The starting design was an antibody Fv directed at the FKBP-type PPIase domain of trigger factor from Prochlorococcus marinus.

Target sequence: GDVAVVSFEGKFTDNNSPIEGGNSDSMDIELEKGQMIPGFVEGIIGMNINDEKTVECTFPKDYPQEDARNRKAKFDIKVKDLKTRELP

Starting design: VH: QVQLVQSGAEVKKPGASVKVSCKASGYTFIYHSIHWVRQAPGQGLEWMGRIYPKKDTTKYAPRLQDRVTMTRDTSTSTVYMELSSLRSEDTAVYYCARSDLMSMDYWGQGTTVTVSS VL: DVVMTQSPLSLPVTLGQPASISCKSSQSLQLGDGFNYLNWFQQRPGQSPRRLIYWATNRASGVPDRFSGSGSGTDFTLKISRVEAEDVGVYYCMQDRQSPYTFGQGTRLEIK

Predicted complex (target, then binder):
């Protein structure tokens, strides 16, 4: 499976407030479903290096961070690199 | 580069208090919780609690809640963990760790606290 | 509190061979959307812990492909497909489904 290296900044859509832990300057994301908050990985499939996209997600109702439960979020994502996991 | 730098080793007597600092850099300090985890000599890891600097809200492990206080100073990007009424079983290495959306992703170097009579 | 139980507690392994570590929780770590709030950390001798796996199966940034996580509910496994010398250390599972967050006892991996 392929890996995207991304930066992202997340905010709740209802009041535009930053999400606890919802920012990264660089994170390796395996492009298989279910690796992040539902919708996140699906939203970046097909993006190329240097592409930017805003992806909307919804946090689960029983998410451990109480303030995030059931809230809609938007993530501004930039793809910094694309890698393959399988090396020769 | 995310970095968490902790204060130096402490030697304390039973009944005293200790306050360990954790200075964060390389990210927007107030948007990530900092957890404290300790490790007694030869033992495993014990979660003590966490603080979310933006809201100054805390959650403590029930075993420690009467003795632990976590605070932060946003002007210096520093969190503090204070443990009072120290006992010999509080001898441990104390780690701070930042969390992302998933879990603890970056850890400090650890601070050794020795409680001896 | 959710009790996390690891086995084995000591794991001698020949270089290049696979290793497998089990972690069981006293309660389900699965949320309604299917995610399991189970993490794996590696602590090399003299070092701070390092995140390997989050949400039971997701490899953290910078973690080699030879590490993989599996399982759901109450039963989880960390596998190393081919053990290397740098893999020596103690491996901990941890649940962050509910407070207080709790760790397994640790599994000490050694090269024999």
């Amino acid at each position: 499976g392929d890996v995207a290296v991304v930066s992202f900044e997340g905010k709740f859509t209802d009041n535009n407030s930053p999400i606890e832990g919802g920012n990264s300057d660089s994170m390796d994301i395996e492009l298989e479903k279910g690796q992040m908050i539902p919708g996140f990985v699906e939203g970046i499939i097909g993006m190329n290096i240097n592409d930017e996209k805003t992806v909307e997600c919804t946090f689960p109702k029983d998410y451990p961070q109480e303030d995030a439960r059931n809230r809609k979020a938007k993530f501004d994502i930039k793809v910094k690199d694309l890698k393959t996991r399988e090396l020769p | 580069q995310v970095q968490l730098v902790q204060s130096g080793a402490e030697v304390k007597k039973p009944g005293a208090s200790v306050k360990v600092s954790c200075k964060a850099s390389g990210y927007t300090f107030i948007y990530h919780s900092i957890h404290w985890v300790r490790q007694a000599p030869g033992q495993g890891l014990e979660w003590m609690g966490r603080i979310y600097p933006k809201k100054d809200t805390t959650k403590y492990a029930p075993r420690l809640q009467d003795r632990v206080t976590m605070t932060r100073d946003t002007s210096t990007s520093t969190v503090y963990m204070e443990l009072s009424s120290l006992r010999s079983e509080d001898t441990a290495v104390y780690y701070c760790a930042r969390s992302d959306l998933m879990s603890m992703d970056y850890w400090g170097q650890g601070t050794t606290v020795t409680v001896s009579s | 509190d959710v009790v996390m139980t690891q086995s084995p507690l000591s794991l001698p392994v020949t270089l290049g061979q696979p290793a497998s570590i089990s972690c069981k929780s006293s309660q389900s770590l699965q949320l309604g959307d299917g995610f399991n709030y189970l993490n794996w950390f590696q602590q090399r001798p003299g070092q701070s812990p390092r995140r390997l796996i989050y949400w039971a199966t997701n490899r953290a940034s910078g973690v080699p492909d030879r590490f993989s996580g599996s399982g759901s509910g109450t039963d989880f496994t960390l596998k190393i497909s081919r053990v290397e010398a740098e893999d020596v250390g103690v491996y901990y599972c941890m649940q962050d489904r509910q407070s207080p967050y709790t760790f397994g006892q640790g599994t000490r991996l050694e090269i024999k």

All structures and binding changes described here were predicted by computation, not observed in experiments. Binder residues are marked HC (heavy chain) or LC (light chain) and numbered sequentially along each chain; unmarked residues belong to the target.

HC Leu101 lay against Gly21, Gly22, Phe59 and Phe75, with HC Met102 beside Met27 and Met36. The other HC loops met the target loop around Glu20 and reached Asp67. The LC covered the Gly34 to Pro38 and Pro60 to Pro64 loops and extended to a strand bearing Asp28 and Glu30. Each round altered the best design so far, called the reference, and was compared with it.

## Round 1: LC 35, 59 and 61

Together, LC p.Phe35Trp, p.Arg59Glu and p.Ser61Met gave a far poorer predicted binder. LC Phe35 had rested on the Gly34 to Pro38 loop, LC Arg59 had formed a salt bridge with Glu30, and LC Ser61 had hydrogen-bonded to the Asp28 backbone. The variant could not be placed reliably. Repulsion from Glu30 was plausible, but no substitution could be blamed individually.

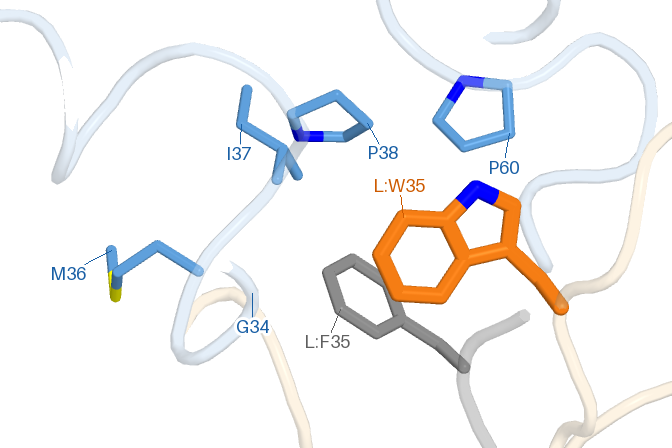
LC p.Phe35Trp near Gly34, Met36, Ile37, Pro38 and Pro60, with the old side chain gray, the new one orange and target residues blue. The close-ups each come from a single predicted structure, whose polar contacts are dashed; the text follows the consensus of the predictions, so the two can differ.

## Round 2: HC 31

With HC p.Tyr31Leu, computed binding went up, and this variant became the reference. Leucine kept both the contact with Pro18 and the backbone hydrogen bond to Gly21. Nearby, HC His32 gained Asn23 and HC Lys54 gained Pro18, while LC Trp55 lost Ile37. A smaller hydrophobic side chain may have let the neighbouring loops settle closer.

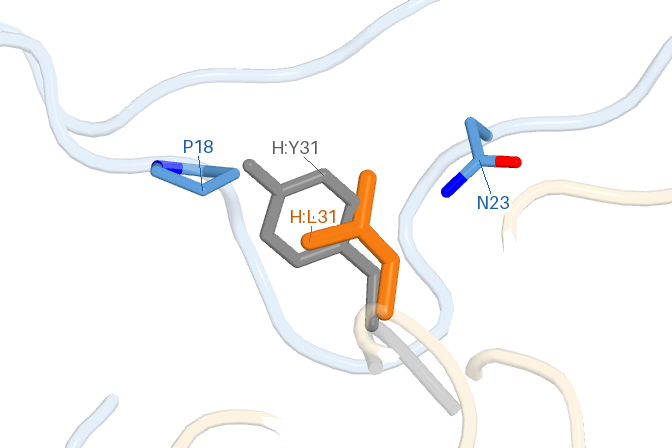
HC p.Tyr31Leu with target Pro18 and Asn23.

## Round 3: LC 97

LC p.Arg97Trp left computed binding about the same and was not kept. In this reference the arginine only grazed Pro64, and tryptophan merely brushed Asp62. Such marginal contacts suggested that little depended on this side chain.

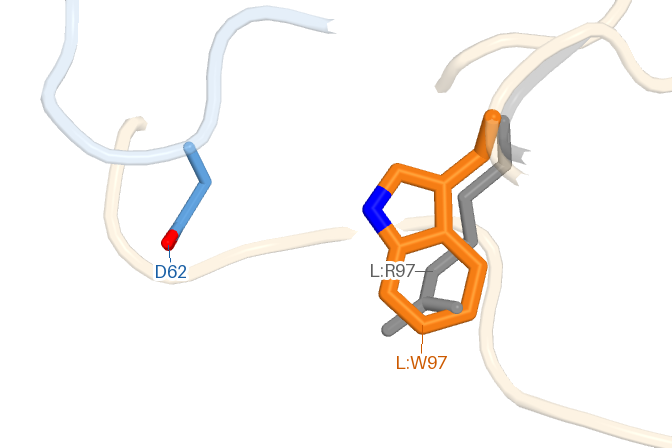
LC p.Arg97Trp beside target Asp62.

## Round 4: HC 102

HC p.Met102Phe produced a better predicted binder and was carried forward. In the reference, methionine lay against Met27 alone; phenylalanine reached Met36 as well. LC Trp55 regained Ile37, although LC Phe35 lost Met36 and LC Leu31 lost Pro64. Aromatic rings associate favorably with methionine, which probably suited this hydrophobic patch.

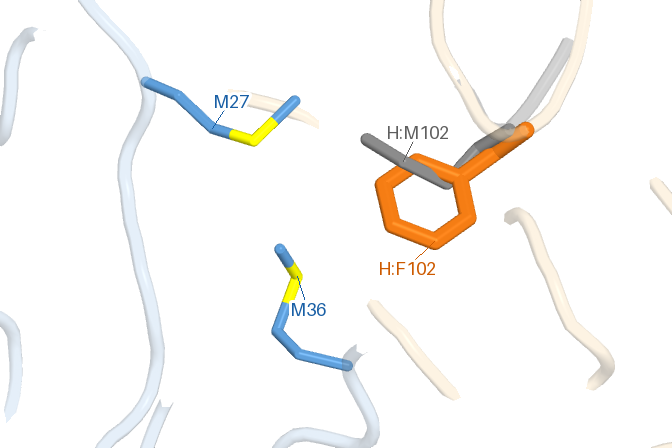
HC p.Met102Phe with target Met27 and Met36.

## Round 5: HC 32

After HC p.His32Thr, computed binding went down sharply, so histidine stayed. It had lain against Gly21 and Asn23, hydrogen-bonding to the latter's backbone and side chain. No dependable complex emerged with threonine, whose short, branched side chain perhaps could not cover the same surface as a ring.

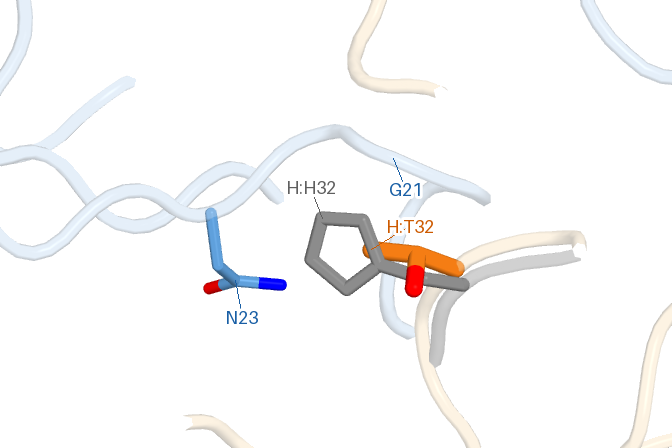
HC p.His32Thr near target Gly21 and Asn23.

## Round 6: HC 55 and 101, LC 37

The variant combining HC p.Lys55His, HC p.Leu101Gln and LC p.Tyr37Val was expected to be a much weaker binder and was dropped. The original residues had supplied, respectively, a salt bridge to Asp67, hydrophobic contact with Phe59 and Phe75, and contact with Pro64. The new arrangement was uncertain. A polar amide among phenylalanines could have been costly, but its effect was not isolated.

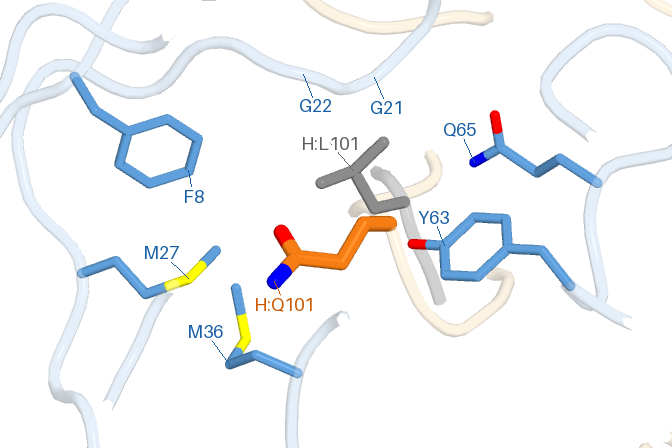
HC p.Leu101Gln among target Phe8, Gly21, Gly22, Met27, Met36 and Tyr63.

## Round 7: LC 58

LC p.Asn58Asp made a poorer predicted binder and was set aside. Aspartate preserved asparagine's contact with Gln35 and the hydrogen bond to its backbone, while adding a bond to its side chain and contact with Gly34. Farther away, LC Asp65 lost a hydrogen bond to the Glu86 backbone. The local gains did not explain the decline; partly burying a charge may have outweighed them.

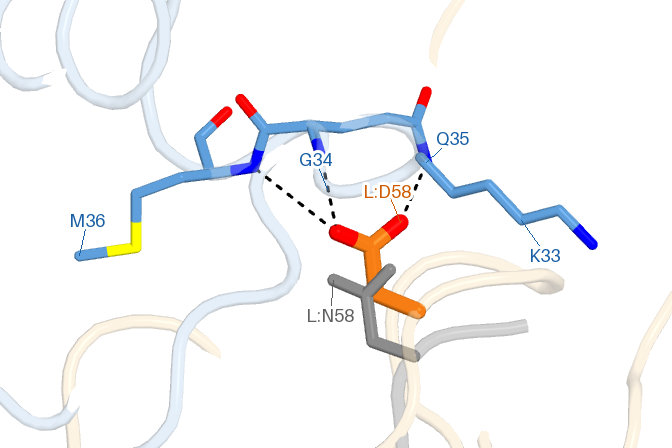
LC p.Asn58Asp along target Lys33 to Met36.

## Round 8: HC 50

Computed binding fell steeply with HC p.Arg50Met, and the reference stood. Arginine had made only glancing contact with Glu20, and the variant had no trustworthy placement. That contact hardly accounted for the loss, though the positive charge may have complemented Glu20 or supported the binder's own loops.

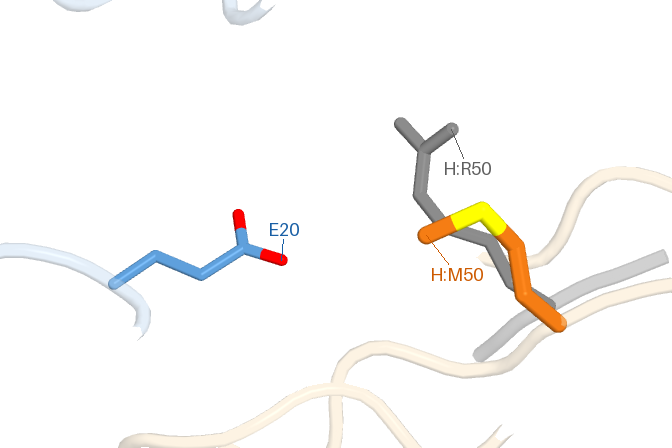
HC p.Arg50Met near target Glu20.

## Round 9: LC 35

LC p.Phe35Tyr gave a comparable predicted binder and was not adopted. Both rings touched Gln35, Pro38 and Pro60, and the added hydroxyl apparently found no useful partner.

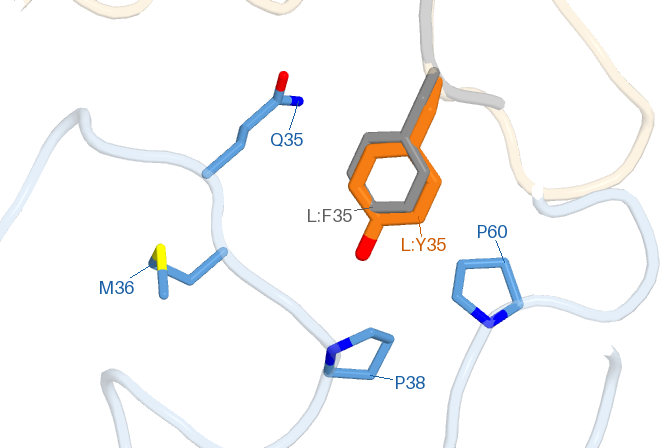
LC p.Phe35Tyr with target Gln35, Met36, Pro38 and Pro60.

## Round 10: LC 32, 33 and 35

With LC p.Gly32Ser, p.Asp33Glu and p.Phe35Met, computed binding stayed about level, leaving the reference in place. Serine kept the backbone hydrogen bond to Asp62, glutamate still met Pro60, and methionine exchanged Pro38 for Met36. In this combination, an aromatic ring at LC 35 seemed dispensable.

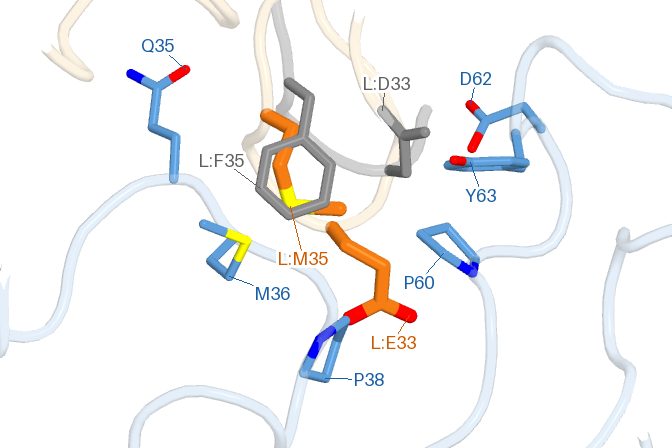
LC p.Phe35Met and p.Asp33Glu near target Gln35, Met36, Pro38, Pro60 and Asp62.

## Round 11: HC 52 and 102, LC 59

A far poorer predicted binder resulted from HC p.Tyr52His, HC p.Phe102Met and LC p.Arg59Lys, and none was kept. HC Tyr52 had leaned on Glu20, HC Phe102 on Met27 and Met36, and LC Arg59 had paired with Glu30. The new contacts could not be assigned with confidence. Reversing round 4 probably contributed, but the share of each substitution remained unknown.

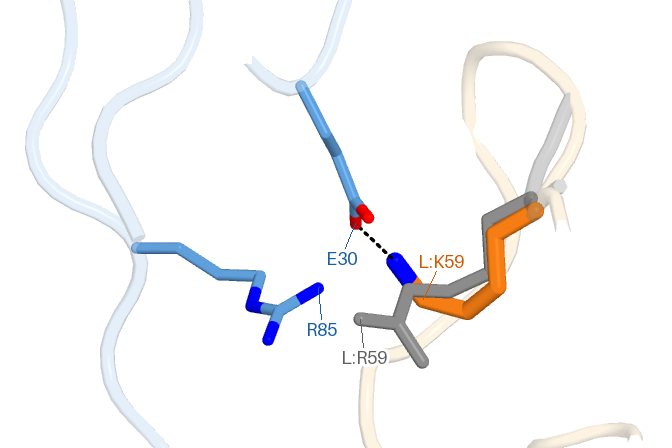
LC p.Arg59Lys with target Glu30 and Arg85.

## Round 12: LC 32, 35 and 37

The variant with LC p.Gly32Ser, p.Phe35Leu and p.Tyr37Leu was expected to be a stronger binder and became the reference. LC Ser32 kept its backbone bond to Asp62 and added a side-chain hydrogen bond there, plus contact with Lys61. LC Leu35 held Gln35 and traded Pro38 and Pro60 for Met36, while LC Leu37 stayed on Pro64. Nearby, LC Leu31 gained Tyr63 and LC Arg97 formed a salt bridge with Asp62.

The same serine had come without a gain in round 10, so the credit belonged to the combination. Replacing the rings with leucines may have let this loop fit more closely around Asp62.

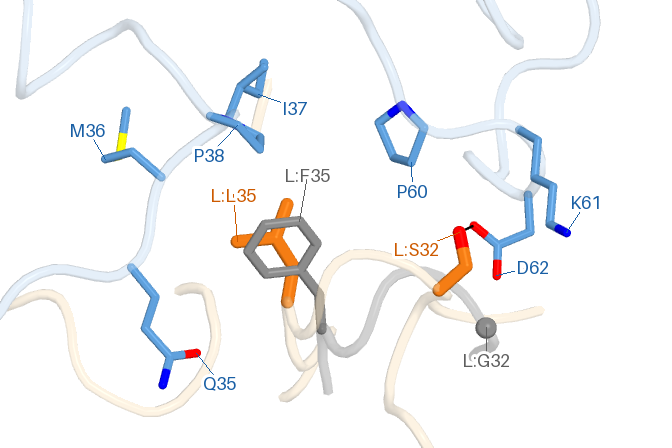
LC p.Phe35Leu and p.Gly32Ser with target Gln35 to Pro38 and Pro60 to Asp62.

## Round 13: HC 56

HC p.Asp56Gly made no appreciable difference to computed binding and was not retained. Neither residue touched the target consistently, which fitted the neutral result.

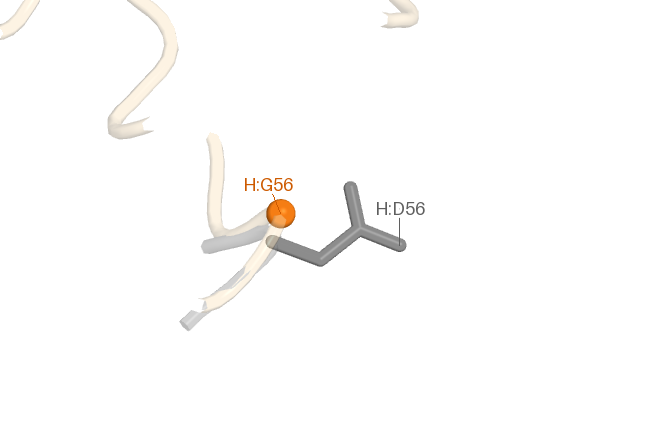
HC p.Asp56Gly, with no target residue near enough to draw.

## Round 14: HC 101

HC p.Leu101Tyr yielded a much poorer predicted binder, so leucine remained. Tyrosine kept the contacts with Gly21, Gly22, Phe59 and Phe75 and the backbone hydrogen bonds, and also reached Phe8 and Ile37. However, LC Arg59 lost packing against Glu30, as did LC Asp65 against Arg85. The contacts alone did not explain so large a drop. The bigger ring may have crowded the pocket or buried its hydroxyl without a partner.

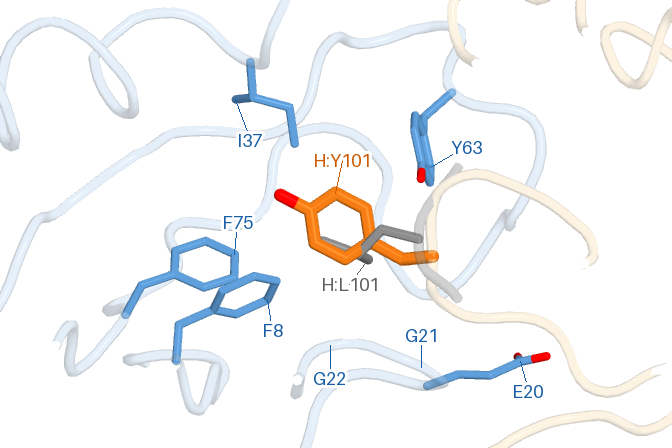
HC p.Leu101Tyr among target Phe8, Gly21, Gly22, Ile37, Tyr63 and Phe75.

## Round 15: LC 35, 37 and 57

Computed binding went down with LC p.Leu35Tyr, p.Leu37Phe and p.Thr57Ser, and the set was discarded. Tyrosine reached Pro38 and hydrogen-bonded to the Met36 backbone, phenylalanine added Tyr63, and LC 57 remained peripheral. Meanwhile, LC Ser32 lost Lys61 and LC Trp55 lost Tyr63. Restoring the rings possibly disturbed the fit from round 12, though an effect of LC Ser57 could not be excluded.

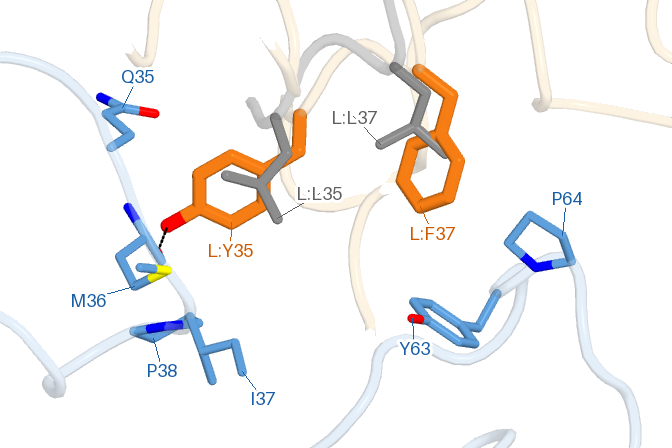
LC p.Leu35Tyr and p.Leu37Phe near target Gln35 to Pro38, Tyr63 and Pro64.

## Round 16: HC 32

HC p.His32Phe was expected to bind about as well as the reference, which was retained. Phenylalanine covered Gly21 and Asn23 without histidine's hydrogen bond to Asn23. Together with the threonine of round 5, this suggested that a flat ring mattered more here than hydrogen bonding.

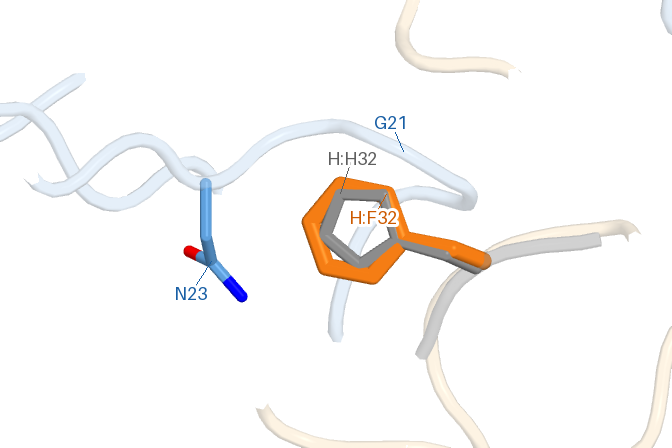
HC p.His32Phe beside target Gly21 and Asn23.

## Round 17: HC 33, LC 31 and 32

Combining HC p.Ser33Asn, LC p.Leu31Lys and LC p.Ser32Val gave a far poorer predicted binder, which was not kept. The serines had hydrogen-bonded to Glu20 and Asp62, respectively, and LC Leu31 had rested on Asp62 and Tyr63. The variant's position on the target was unresolved. Valine lacks a hydroxyl and asparagine needs more room than serine, but any of the substitutions could have been responsible.

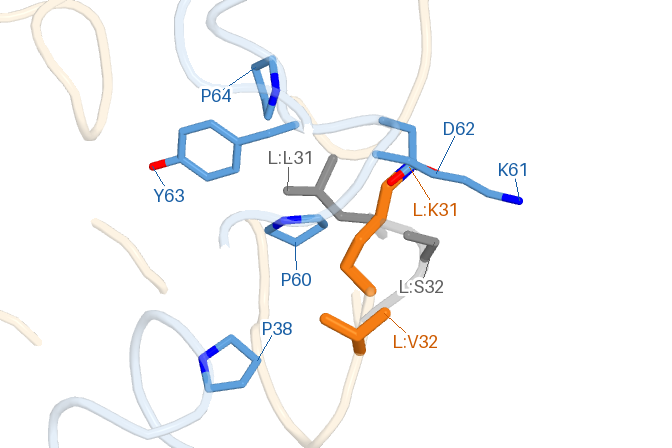
LC p.Leu31Lys and p.Ser32Val with target Pro38 and Pro60 to Pro64.

## The final design and the target's preferences

The best design was that of round 12, a far better predicted binder than the start, with a confidently modelled interface. It carried HC p.Tyr31Leu and p.Met102Phe, together with LC p.Gly32Ser, p.Phe35Leu and p.Tyr37Leu.

Final design: VH: QVQLVQSGAEVKKPGASVKVSCKASGYTFILHSIHWVRQAPGQGLEWMGRIYPKKDTTKYAPRLQDRVTMTRDTSTSTVYMELSSLRSEDTAVYYCARSDLFSMDYWGQGTTVTVSS VL: DVVMTQSPLSLPVTLGQPASISCKSSQSLQLSDGLNLLNWFQQRPGQSPRRLIYWATNRASGVPDRFSGSGSGTDFTLKISRVEAEDVGVYYCMQDRQSPYTFGQGTRLEIK

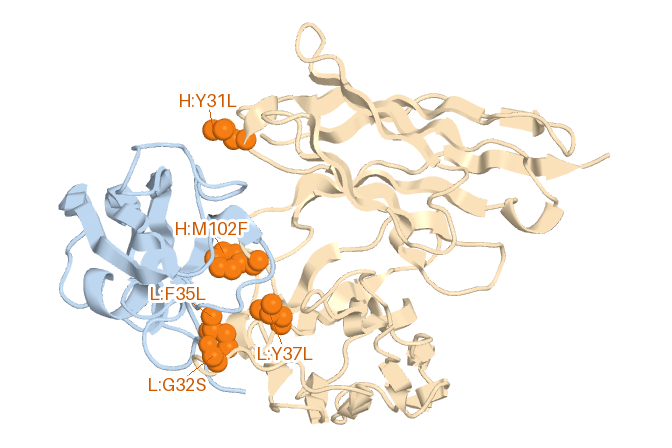
The whole final complex, with the target pale blue, the binder pale orange and side chains differing from the start as orange spheres.

The predictions favored a hydrophobic centre of well-matched size: leucine at HC 101 against Phe59 and Phe75, and phenylalanine at HC 102 against Met27 and Met36. Along the Pro18 to Asn23 loop, they preferred leucine at HC 31 and a ring, histidine or phenylalanine, at HC 32. In the LC, they favored a serine at 32 bonded to Asp62, in combination with leucines at 35 and 37.

Around this centre, the best design kept partners for the target's acidic residues: HC Ser33 and HC Tyr52 for Glu20, HC Lys55 for Asp67, LC Ser61 for Asp28 and LC Arg59 for Glu30. These were changed only in groups, so their individual worth remained uncertain. HC 56 and LC 97 tolerated the substitutions tried.

The predictions argued against tyrosine at HC 101, threonine at HC 32, aspartate at LC 58 and methionine in place of HC Arg50. Extra contacts alone did not ensure higher computed binding; the size and polarity of each side chain apparently had to suit its site.